# Redesigning an antibody Fv against an Hpt domain-containing protein

The target is an Hpt domain-containing protein from Desulfosediminicola, possibly a single domain of it: MSTVTVFVDIDLKELIPLFLNGRREDIAALKKALSEENYEELKNLGHSLKGVGGGYGFHFISDIGDKIEKSAKNTDAAHIQSLIDEIETSLDNLEIIYED

The starting Fv, with each chain numbered sequentially (H: marks heavy, L: light, and target residues have no prefix): VH: DVQLQESGPSLVKPSQTLSLTCSVTGDIIDYFQNSWIRKFPGNRLEYMGYVLAEGFTKYNPSLKSRISITRDTSKNQYYLDLNSVTTEDTATYYCANESQDYWGQGTLVTVSA VL: DIVLTQSPATLSVTPGNSVSLSCRASQSIDNLLHWYQQKSHESPRLLIKYASTRASGIPSRFRGRGRGTRFRLSINSVETEDFGMYFCQQWKKVPYTFGGGTKLEIK

A model of the two together, with the target as the first chain:
């Protein structure tokens, strides 16, 4: 089991619980969209993840979002499934270090 | 697809406030860390800071006393104010999104008496 | 501030040959490094994000590698449109500093 370490600006600390809850909702939406073979929705969700991760210091979320968006264009369900698993596992093993 | 466009004055006098607007089309600013970056004569790039849709900002400490970055999500725009400018603030100013996939074309601002 | 040192400052190459550009960080930035190309009178263009991932639309002749403090951008078989300035940028902490640049010019 690997820990995912994220460095977050201390001024964002109070926003992080809400930010993380939003990502859990995104994971649920991704799983639903994949089960429905809704590649357009997978593409849109990937795009949204790509955009929101960096401002909070969660660059791995932005990277995975970009890969989901690209994989949805290729209808690569197996790769999308592995990317969903990766983001969920990373959130489950998250270590946040706050810095100024 | 996504386009960013800087607008504002090209000439500002010393001690005044430099004010620029970034207009974004093709995507909404709510998704992004909305950044300002400037390039000095001699090819030196400086990251100035960002604003999030929620209003949170983070600034380059070297500018913190003079800089303000704000946004208006209803207009899909964000703004730079840099107070008390000197000739050392002469630069090309860019707006850019979080991933830096998209940059505005840049606007040269000259600070001169 | 995290300092990025790019080398060489200027790199002269004949089209068709391959080059490698260096960026060194003053402290570990994991893979949080981006590479940009900027031609005269144009905006920077993102080439590589997170040290090794090509941005959308970037030809496969551009490759990035590195982690920690040492990073490289390789351009295989340089084409005439590749000449210009190249910058690295760290994304670990604000200010997200840039390197001083490498000028790639025709030999």
């Amino acid at each position: 089991m690997s820990t995912v370490t994220v460095f977050v600006d201390i001024d964002l600390k109070e926003l992080i619980p809400l930010f993380l809850n939003g990502r859990r909702e995104d994971i649920a939406a991704l799983k639903k969209a994949l089960s429905e073979e809704n590649y357009e929705e997978l593409k849109n969700l990937g795009h949204s993840l790509k955009g929101v991760g960096g401002g909070y210091g969660f660059h791995f979320i932005s990277d995975i979002g970009d890969k989901i968006e690209k994989s949805a264009k290729n209808t690569d369900a197996a790769h999308i499934q592995s990317l969903i698993d990766e983001i969920e596992t990373s959130l489950d093993n998250l270590e946040i270090i706050y810095e100024d | 697809d996504v386009q960013l466009q800087e607008s504002g004055p090209s000439l500002v006098k010393p001690s005044q406030t430099l004010s620029l607007t970034c207009s974004v089309t093709g995507d909404i600013i709510d998704y992004f860390q909305n950044s300002w970056i400037r390039k000095f004569p001699g090819n030196r790039l400086e990251y100035m800071g960002y604003v999030l849709a929620e209003g949170f900002t983070k600034y380059n400490p070297s500018l913190k006393s003079r800089i303000s970055i704000t946004r208006d999500t209803s207009k899909n725009q964000y703004y730079l104010d840099l107070n008390s400018v000197t000739t050392e603030d002469t630069a090309t100013y860019y707006c850019a999104n979080e991933s830096q996939d998209y940059w505005g074309q840049g606007t040269l601002v000259t600070v001169s008496a | 501030d995290i300092v990025l040192t790019q080398s060489p400052a200027t790199l002269s190459v004949t089209p068709g040959n391959s080059v490698s550009l260096s960026c060194r960080a003053s402290q570990s930035i994991d893979n949080l490094l981006h590479w940009y190309q900027q031609k005269s009178h144009e905006s920077p263009r993102l080439l590589i994000k997170y040290a090794s991932t090509r941005a959308s639309g970037i030809p496969s002749r551009f490759r990035g590698r590195g982690r920690g403090t040492r990073f490289r951008l390789s351009i295989n078989s340089v084409e005439t449109e590749d000449f210009g300035m190249y910058f690295c940028q760290q994304w670990k902490k604000v200010p997200y500093t840039f390197g001083g640049g490498t000028k790639l010019e025709i030999k």

All structures and binding effects here are computed, and would need experiments to confirm them.

## 1. H:F32S/L:K92R

The first variant is H:F32S/L:K92R, and its predicted binding is far stronger than that of the starting Fv. L:Lys92 has no stable partner, whereas arginine lies against Phe7 and forms a salt bridge with Glu99, both jobs that suit its flat, charged guanidinium. H:Ser32 mostly lets go of Gly51, and H:Tyr31 loses Ser48 and Val52. Arginine looks the likelier contributor, though neither change is isolated. This becomes the template for further changes.

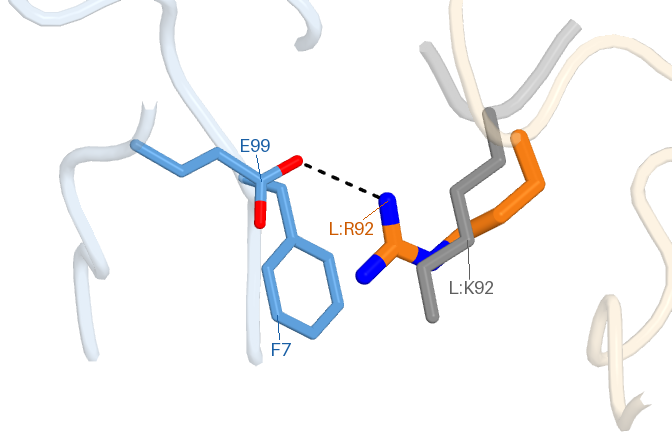
L:K92R beside Phe7 and Glu99, with the old side chain gray, the new one orange and target residues blue. These views use one predicted model apiece and draw its polar contacts as dashes; a bond that most other predictions lack is treated as absent in the text.

## 2. H:S99Q/L:S56K/L:R92T

Consider H:S99Q/L:S56K/L:R92T, which is predicted to worsen binding greatly. No reliable pose emerges, so the new contacts cannot be read. Threonine cannot reproduce the Glu99 salt bridge, a plausible cost, but the other changes may matter too. The template stays.

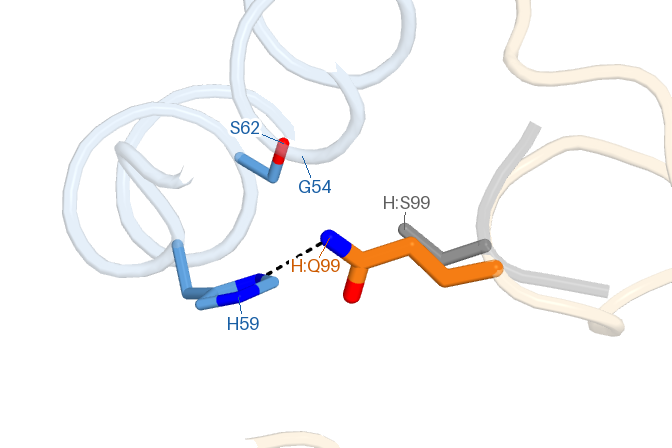
H:S99Q with target Gly54, His59 and Ser62.

## 3. L:D30Q/L:W91L

The computed verdict on L:D30Q/L:W91L is improved binding. L:Gln30 reaches Phe7, where the shorter aspartate has no lasting contact. L:Leu91 keeps the backbone hydrogen bond to His59 and also packs against that residue, perhaps fitting more easily than tryptophan. Both changes are carried forward.

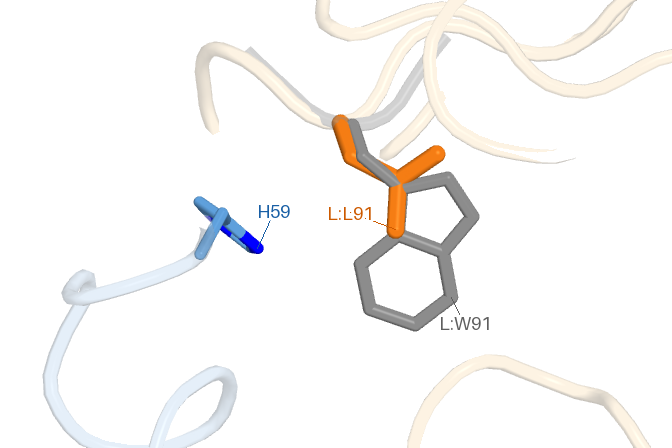
L:W91L with target His59.

## 4. H:D27Y/L:Q30Y

Here the variant is H:D27Y/L:Q30Y, and its modelled binding is far weaker than the template's. In the template, H:Asp27 grazes His47 and L:Gln30 rests on Phe7. The tyrosines may be too bulky, but without a trustworthy pose that is a guess. Neither is kept.

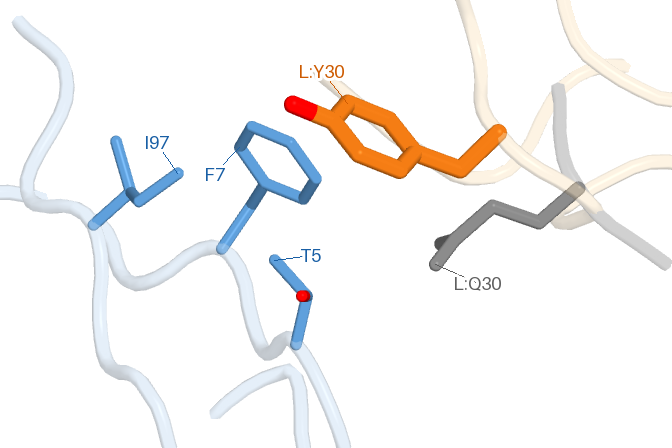
L:Q30Y with target Thr5, Phe7 and Ile97.

## 5. L:L32V/L:S56N

Take L:L32V/L:S56N, which is expected to worsen binding. L:Val32 still meets His59, and L:Asn56, like serine, only brushes Lys70. Elsewhere, H:Asp101 now sits near Asp66. That repulsion, or a poorer fit of the shorter valine, could explain the loss. The template stands.

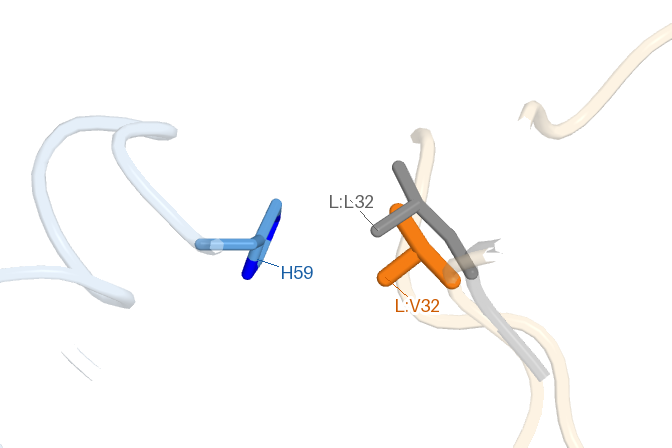
L:L32V with target His59.

## 6. H:L52F/H:E54F

For H:L52F/H:E54F, the prediction is improved binding. H:Phe52 covers Gly55 and Tyr56 as leucine does, while H:Phe54 trades glutamate's hydrogen bond to Tyr56 for packing against Leu15. Added hydrophobic burial presumably outweighs that bond and another lost between H:Gln33 and the Gly55 backbone. Both phenylalanines join the template.

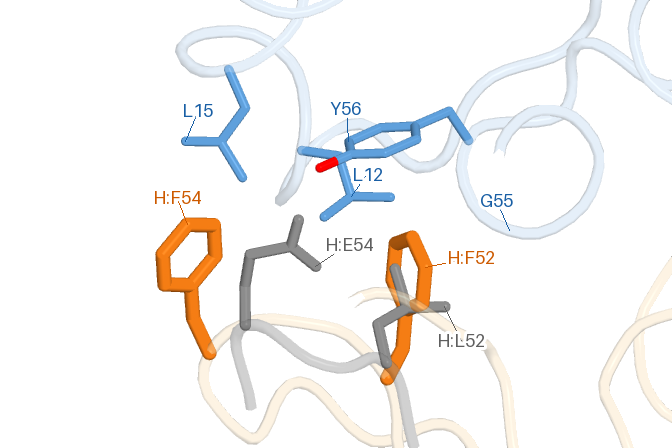
H:L52F/H:E54F with target Leu12, Leu15, Gly55 and Tyr56.

## 7. H:N34W/H:E98S

It is H:N34W/H:E98S that is assessed here, and its predicted binding is weaker than the template's. H:Glu98 sits against Gly51, whereas serine only skims Lys50 and Gly51. H:Trp34, like asparagine, has no steady contact, so any effect is probably indirect. L:Thr53 also loses its hydrogen bond to Asp63, and L:Lys49 approaches the like-charged Lys70. Both changes are dropped.

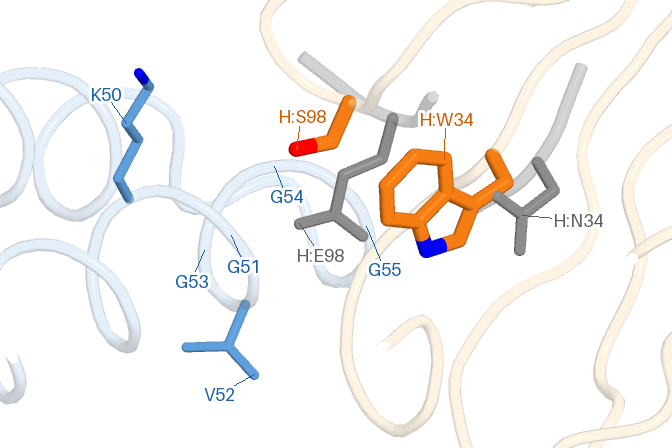
H:N34W/H:E98S with the target stretch from Lys50 to Gly55.

## 8. H:Y31D/H:Q33M/L:T53S

Consider H:Y31D/H:Q33M/L:T53S, which improves modelled binding. H:Asp31 contacts Val52 where tyrosine is disengaged, H:Met33 spans Gly54 as well as Gly55, and H:Ser32 settles onto Gly51. Glycines leave a helix surface shallow and exposed, which should suit a flexible, nonpolar methionine. L:Ser53 gives up threonine's bond to Asp63 and its packing against Lys67, so it may be a passenger. All three enter the template.

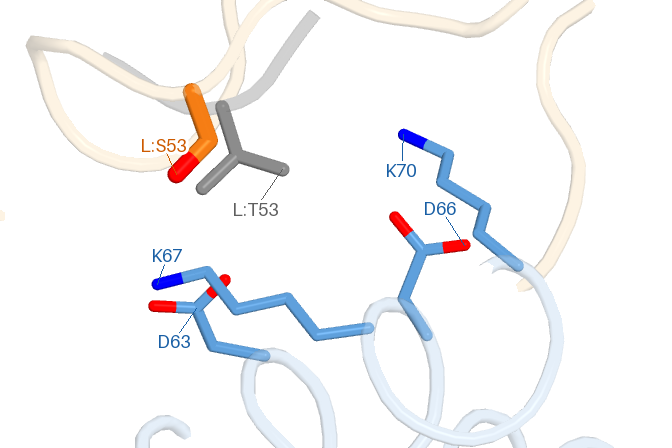
L:T53S with target Asp63, Asp66, Lys67 and Lys70.

## 9. H:D31Y/H:F52P/H:F54E

The computed verdict on H:D31Y/H:F52P/H:F54E is sharply reduced binding. The pose shifts: H:Tyr31 meets His47 instead of Val52, H:Pro52 keeps Gly55 but loses Tyr56, and H:Glu54 leaves Leu15 for Val52. H:Ser32 and H:Met33 also lose glycine contacts. Much of the heavy chain's nonpolar packing seems undone, and the template is retained.

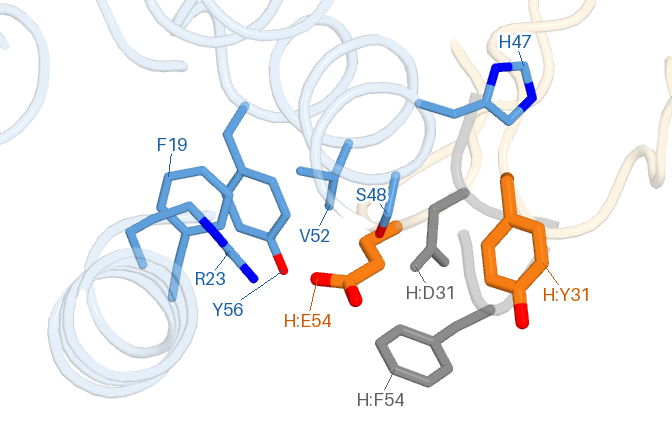
H:D31Y/H:F54E with target Phe19, Arg23, His47, Ser48, Val52 and Tyr56, the old binder superposed on the new pose.

## 10. L:L32P/L:S53N

Now take L:L32P/L:S53N, which is predicted to leave binding about the same. Proline preserves the His59 contact. L:Asn53, unlike the loosely engaged serine, hydrogen-bonds to Asp63, Asp66 and Lys70 and leans on Lys67. These bonds may merely replace bonds to water, or proline may offset them. Neither change is adopted.

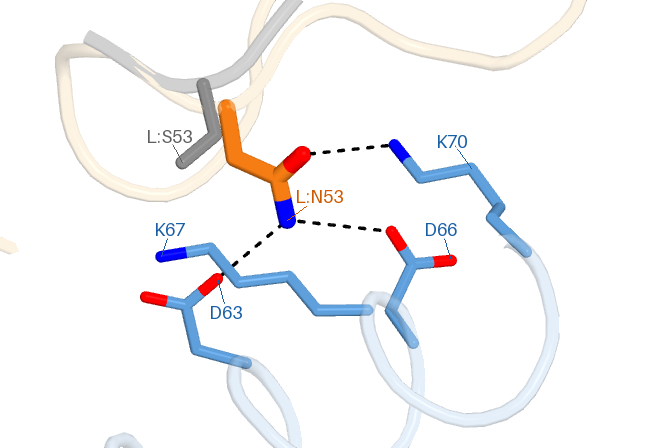
L:S53N with target Asp63, Asp66, Lys67 and Lys70.

## 11. L:S53R/L:L91N

This variant is L:S53R/L:L91N, and its computed binding is weaker than the template's. L:Arg53 forms salt bridges with Asp63 and Asp66, but Lys67 and Lys70 are close enough to repel it. L:Asn91 loses leucine's packing and backbone bond to His59, and L:Gln30 loses a bond to the Thr5 backbone. The bridges apparently cannot cover those costs, so the template stays.

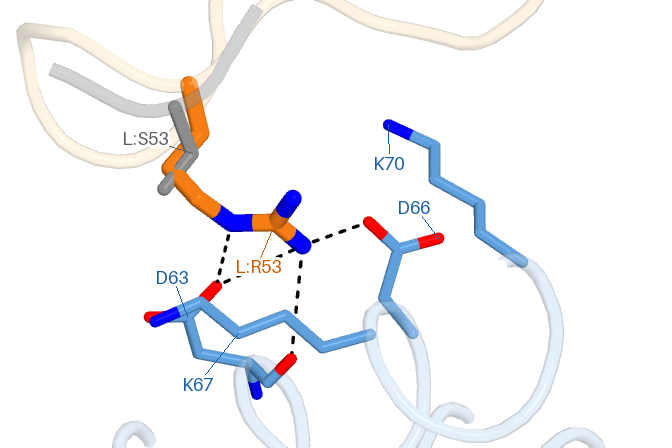
L:S53R with target Asp63, Asp66, Lys67 and Lys70.

## 12. L:K49R/L:S56F

Consider L:K49R/L:S56F, which leaves predicted binding essentially alone. In the framework, L:Arg49 retains the Asp66 salt bridge and adds hydrogen bonds to Ser62, but presses against the positive Lys50. L:Phe56 lies along Lys70, which serine hardly reaches. Repulsion may cancel the extra contacts, and the pair is set aside.

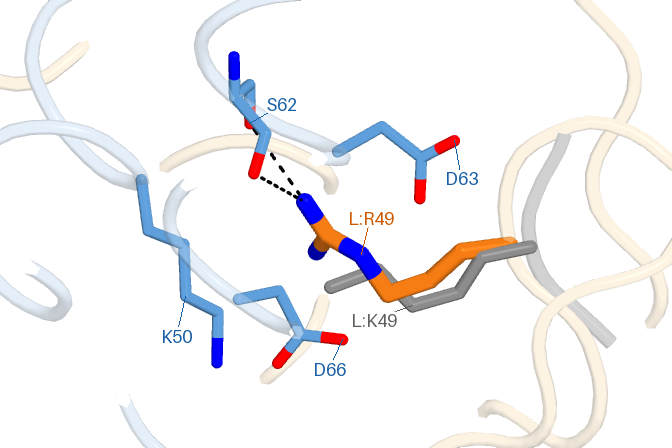
L:K49R with target Lys50, Ser62, Asp63 and Asp66.

## 13. L:S53V/L:R92S

The prediction for L:S53V/L:R92S is greatly reduced binding. L:Val53 stays peripheral, like serine, while L:Ser92 loses the Glu99 salt bridge and most of the Phe7 contact. Distant contacts rearrange too, with H:Asp27 losing its bond to His47. Removing arginine is the likelier cause, as in variant 2. The template is unchanged.

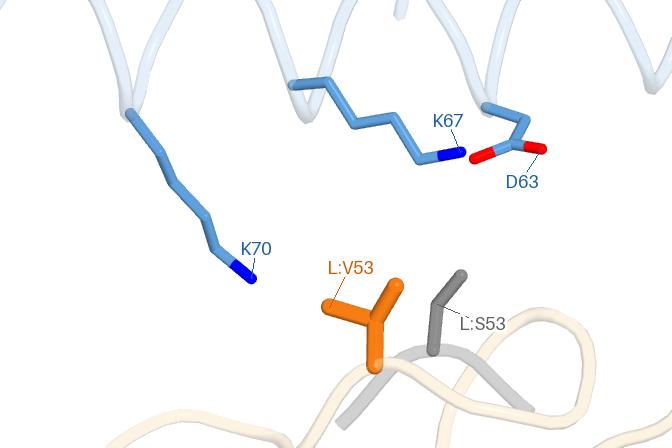
L:S53V with target Asp63, Lys67 and Lys70.

## 14. H:K58R/L:L32H

Under assessment here is H:K58R/L:L32H, whose modelled binding is far weaker than the template's. H:Arg58 keeps the salt bridge to Asp9 and adds one to Asp11, while L:His32 contacts His59 as leucine does. These contacts do not explain the drop, and neither change is kept.

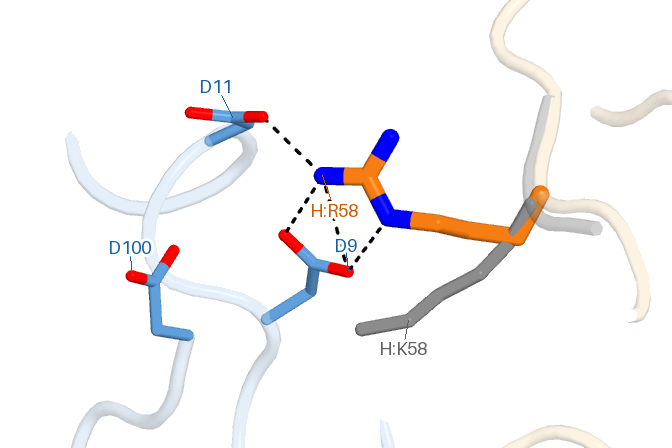
H:K58R with target Asp9, Asp11 and Asp100.

## 15. H:F54L/L:S53G

Take H:F54L/L:S53G, which is expected to leave binding much as it is. Leucine still reaches Leu15, suggesting that this spot needs a hydrophobic side chain but not necessarily a ring. Glycine sheds only serine's glancing contacts with Asp63 and Lys67. The template stands.

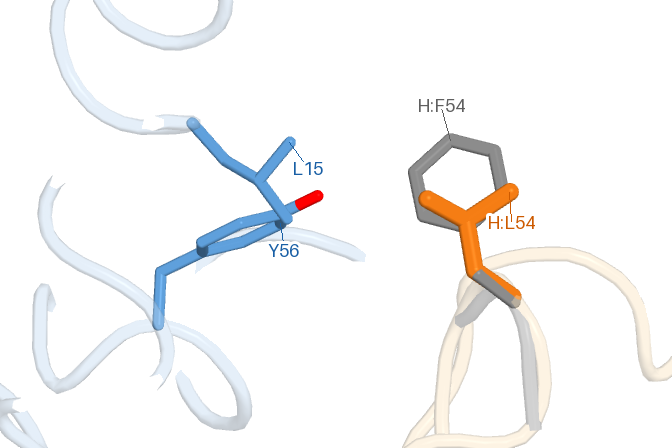
H:F54L with target Leu15 and Tyr56.

## 16. H:D31N/H:S99D

The computed verdict on H:D31N/H:S99D is roughly unchanged binding. H:Asn31 swaps packing against Val52 for a hydrogen bond between their backbones, so aspartate's charge seems dispensable. H:Asp99, like serine, only grazes the target. Neither is carried forward.

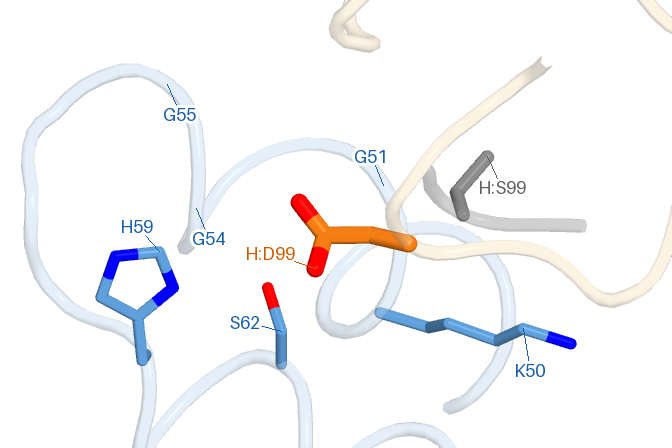
H:S99D with target Lys50, Gly51, Gly54, Gly55, His59 and Ser62.

## 17. L:L32S/L:R92Y

Here the variant is L:L32S/L:R92Y, and its predicted binding is far weaker than the template's. L:Ser32 no longer reaches His59. L:Tyr92 packs against Thr5 and Phe7 but has no charge to pair with Glu99. Either loss could be responsible, and the template is retained.

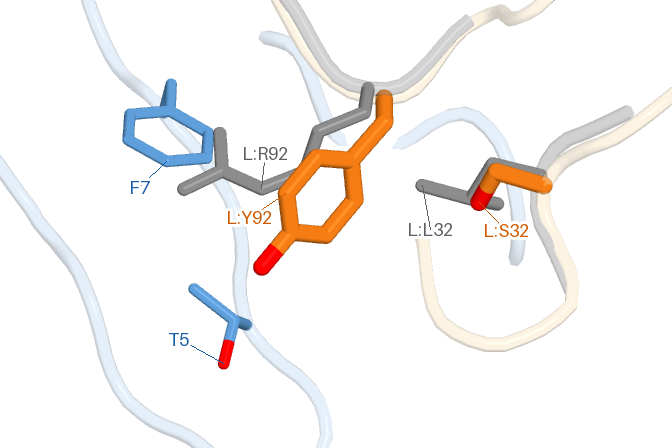
L:L32S/L:R92Y with target Thr5 and Phe7, the old binder superposed on the new pose.

## What this target wants from a binder

The best design is variant 8, which has a confidently modelled interface and far stronger predicted binding than the start: VH: DVQLQESGPSLVKPSQTLSLTCSVTGDIIDDSMNSWIRKFPGNRLEYMGYVFAFGFTKYNPSLKSRISITRDTSKNQYYLDLNSVTTEDTATYYCANESQDYWGQGTLVTVSA VL: DIVLTQSPATLSVTPGNSVSLSCRASQSIQNLLHWYQQKSHESPRLLIKYASSRASGIPSRFRGRGRGTRFRLSINSVETEDFGMYFCQQLRKVPYTFGGGTKLEIK

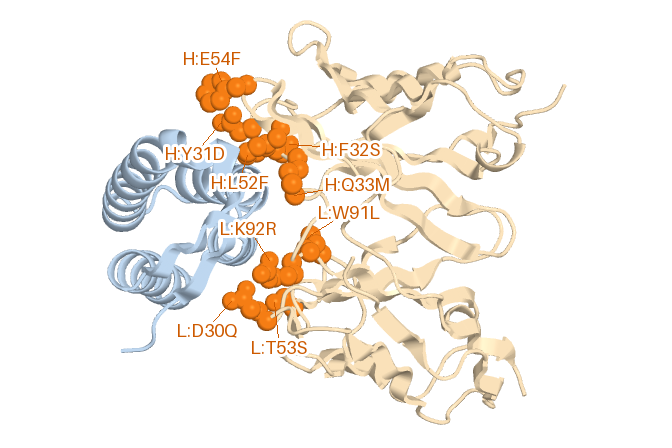
The whole final complex, target pale blue and binder pale orange, with side chains that differ from the start as orange spheres.

It carries H:Y31D/H:F32S/H:Q33M/H:L52F/H:E54F and L:D30Q/L:T53S/L:W91L/L:K92R. These arrive in groups, so individual preferences are inferences.

On the light chain, the predictions favor L:Arg92 against Phe7 and Glu99, and every variant that replaces it fares far worse. They also favor L:Leu32, L:Tyr50 and L:Leu91 around His59, with polar L:Gln30 bonding to the Thr5 backbone.

On the heavy chain, they favor compact polar residues at H:31 and H:32, and methionine at H:33, over the glycine-rich stretch from Gly51 to Gly55. Hydrophobic side chains at H:52, H:54 and H:56 cover Tyr56, Leu15 and Leu12. Polar contacts complete the interface: H:Asp27 with His47, H:Lys58 with Asp9, and L:Lys49 with Asp66.

The predictions argue against shrinking L:32 to valine or serine, making L:91 polar, stripping the hydrophobic packing at H:52 and H:54, or pairing tyrosines at H:27 and L:30. Variants that add hydrogen bonds or salt bridges among the mixed charges from Asp63 to Lys70 show no net predicted gain.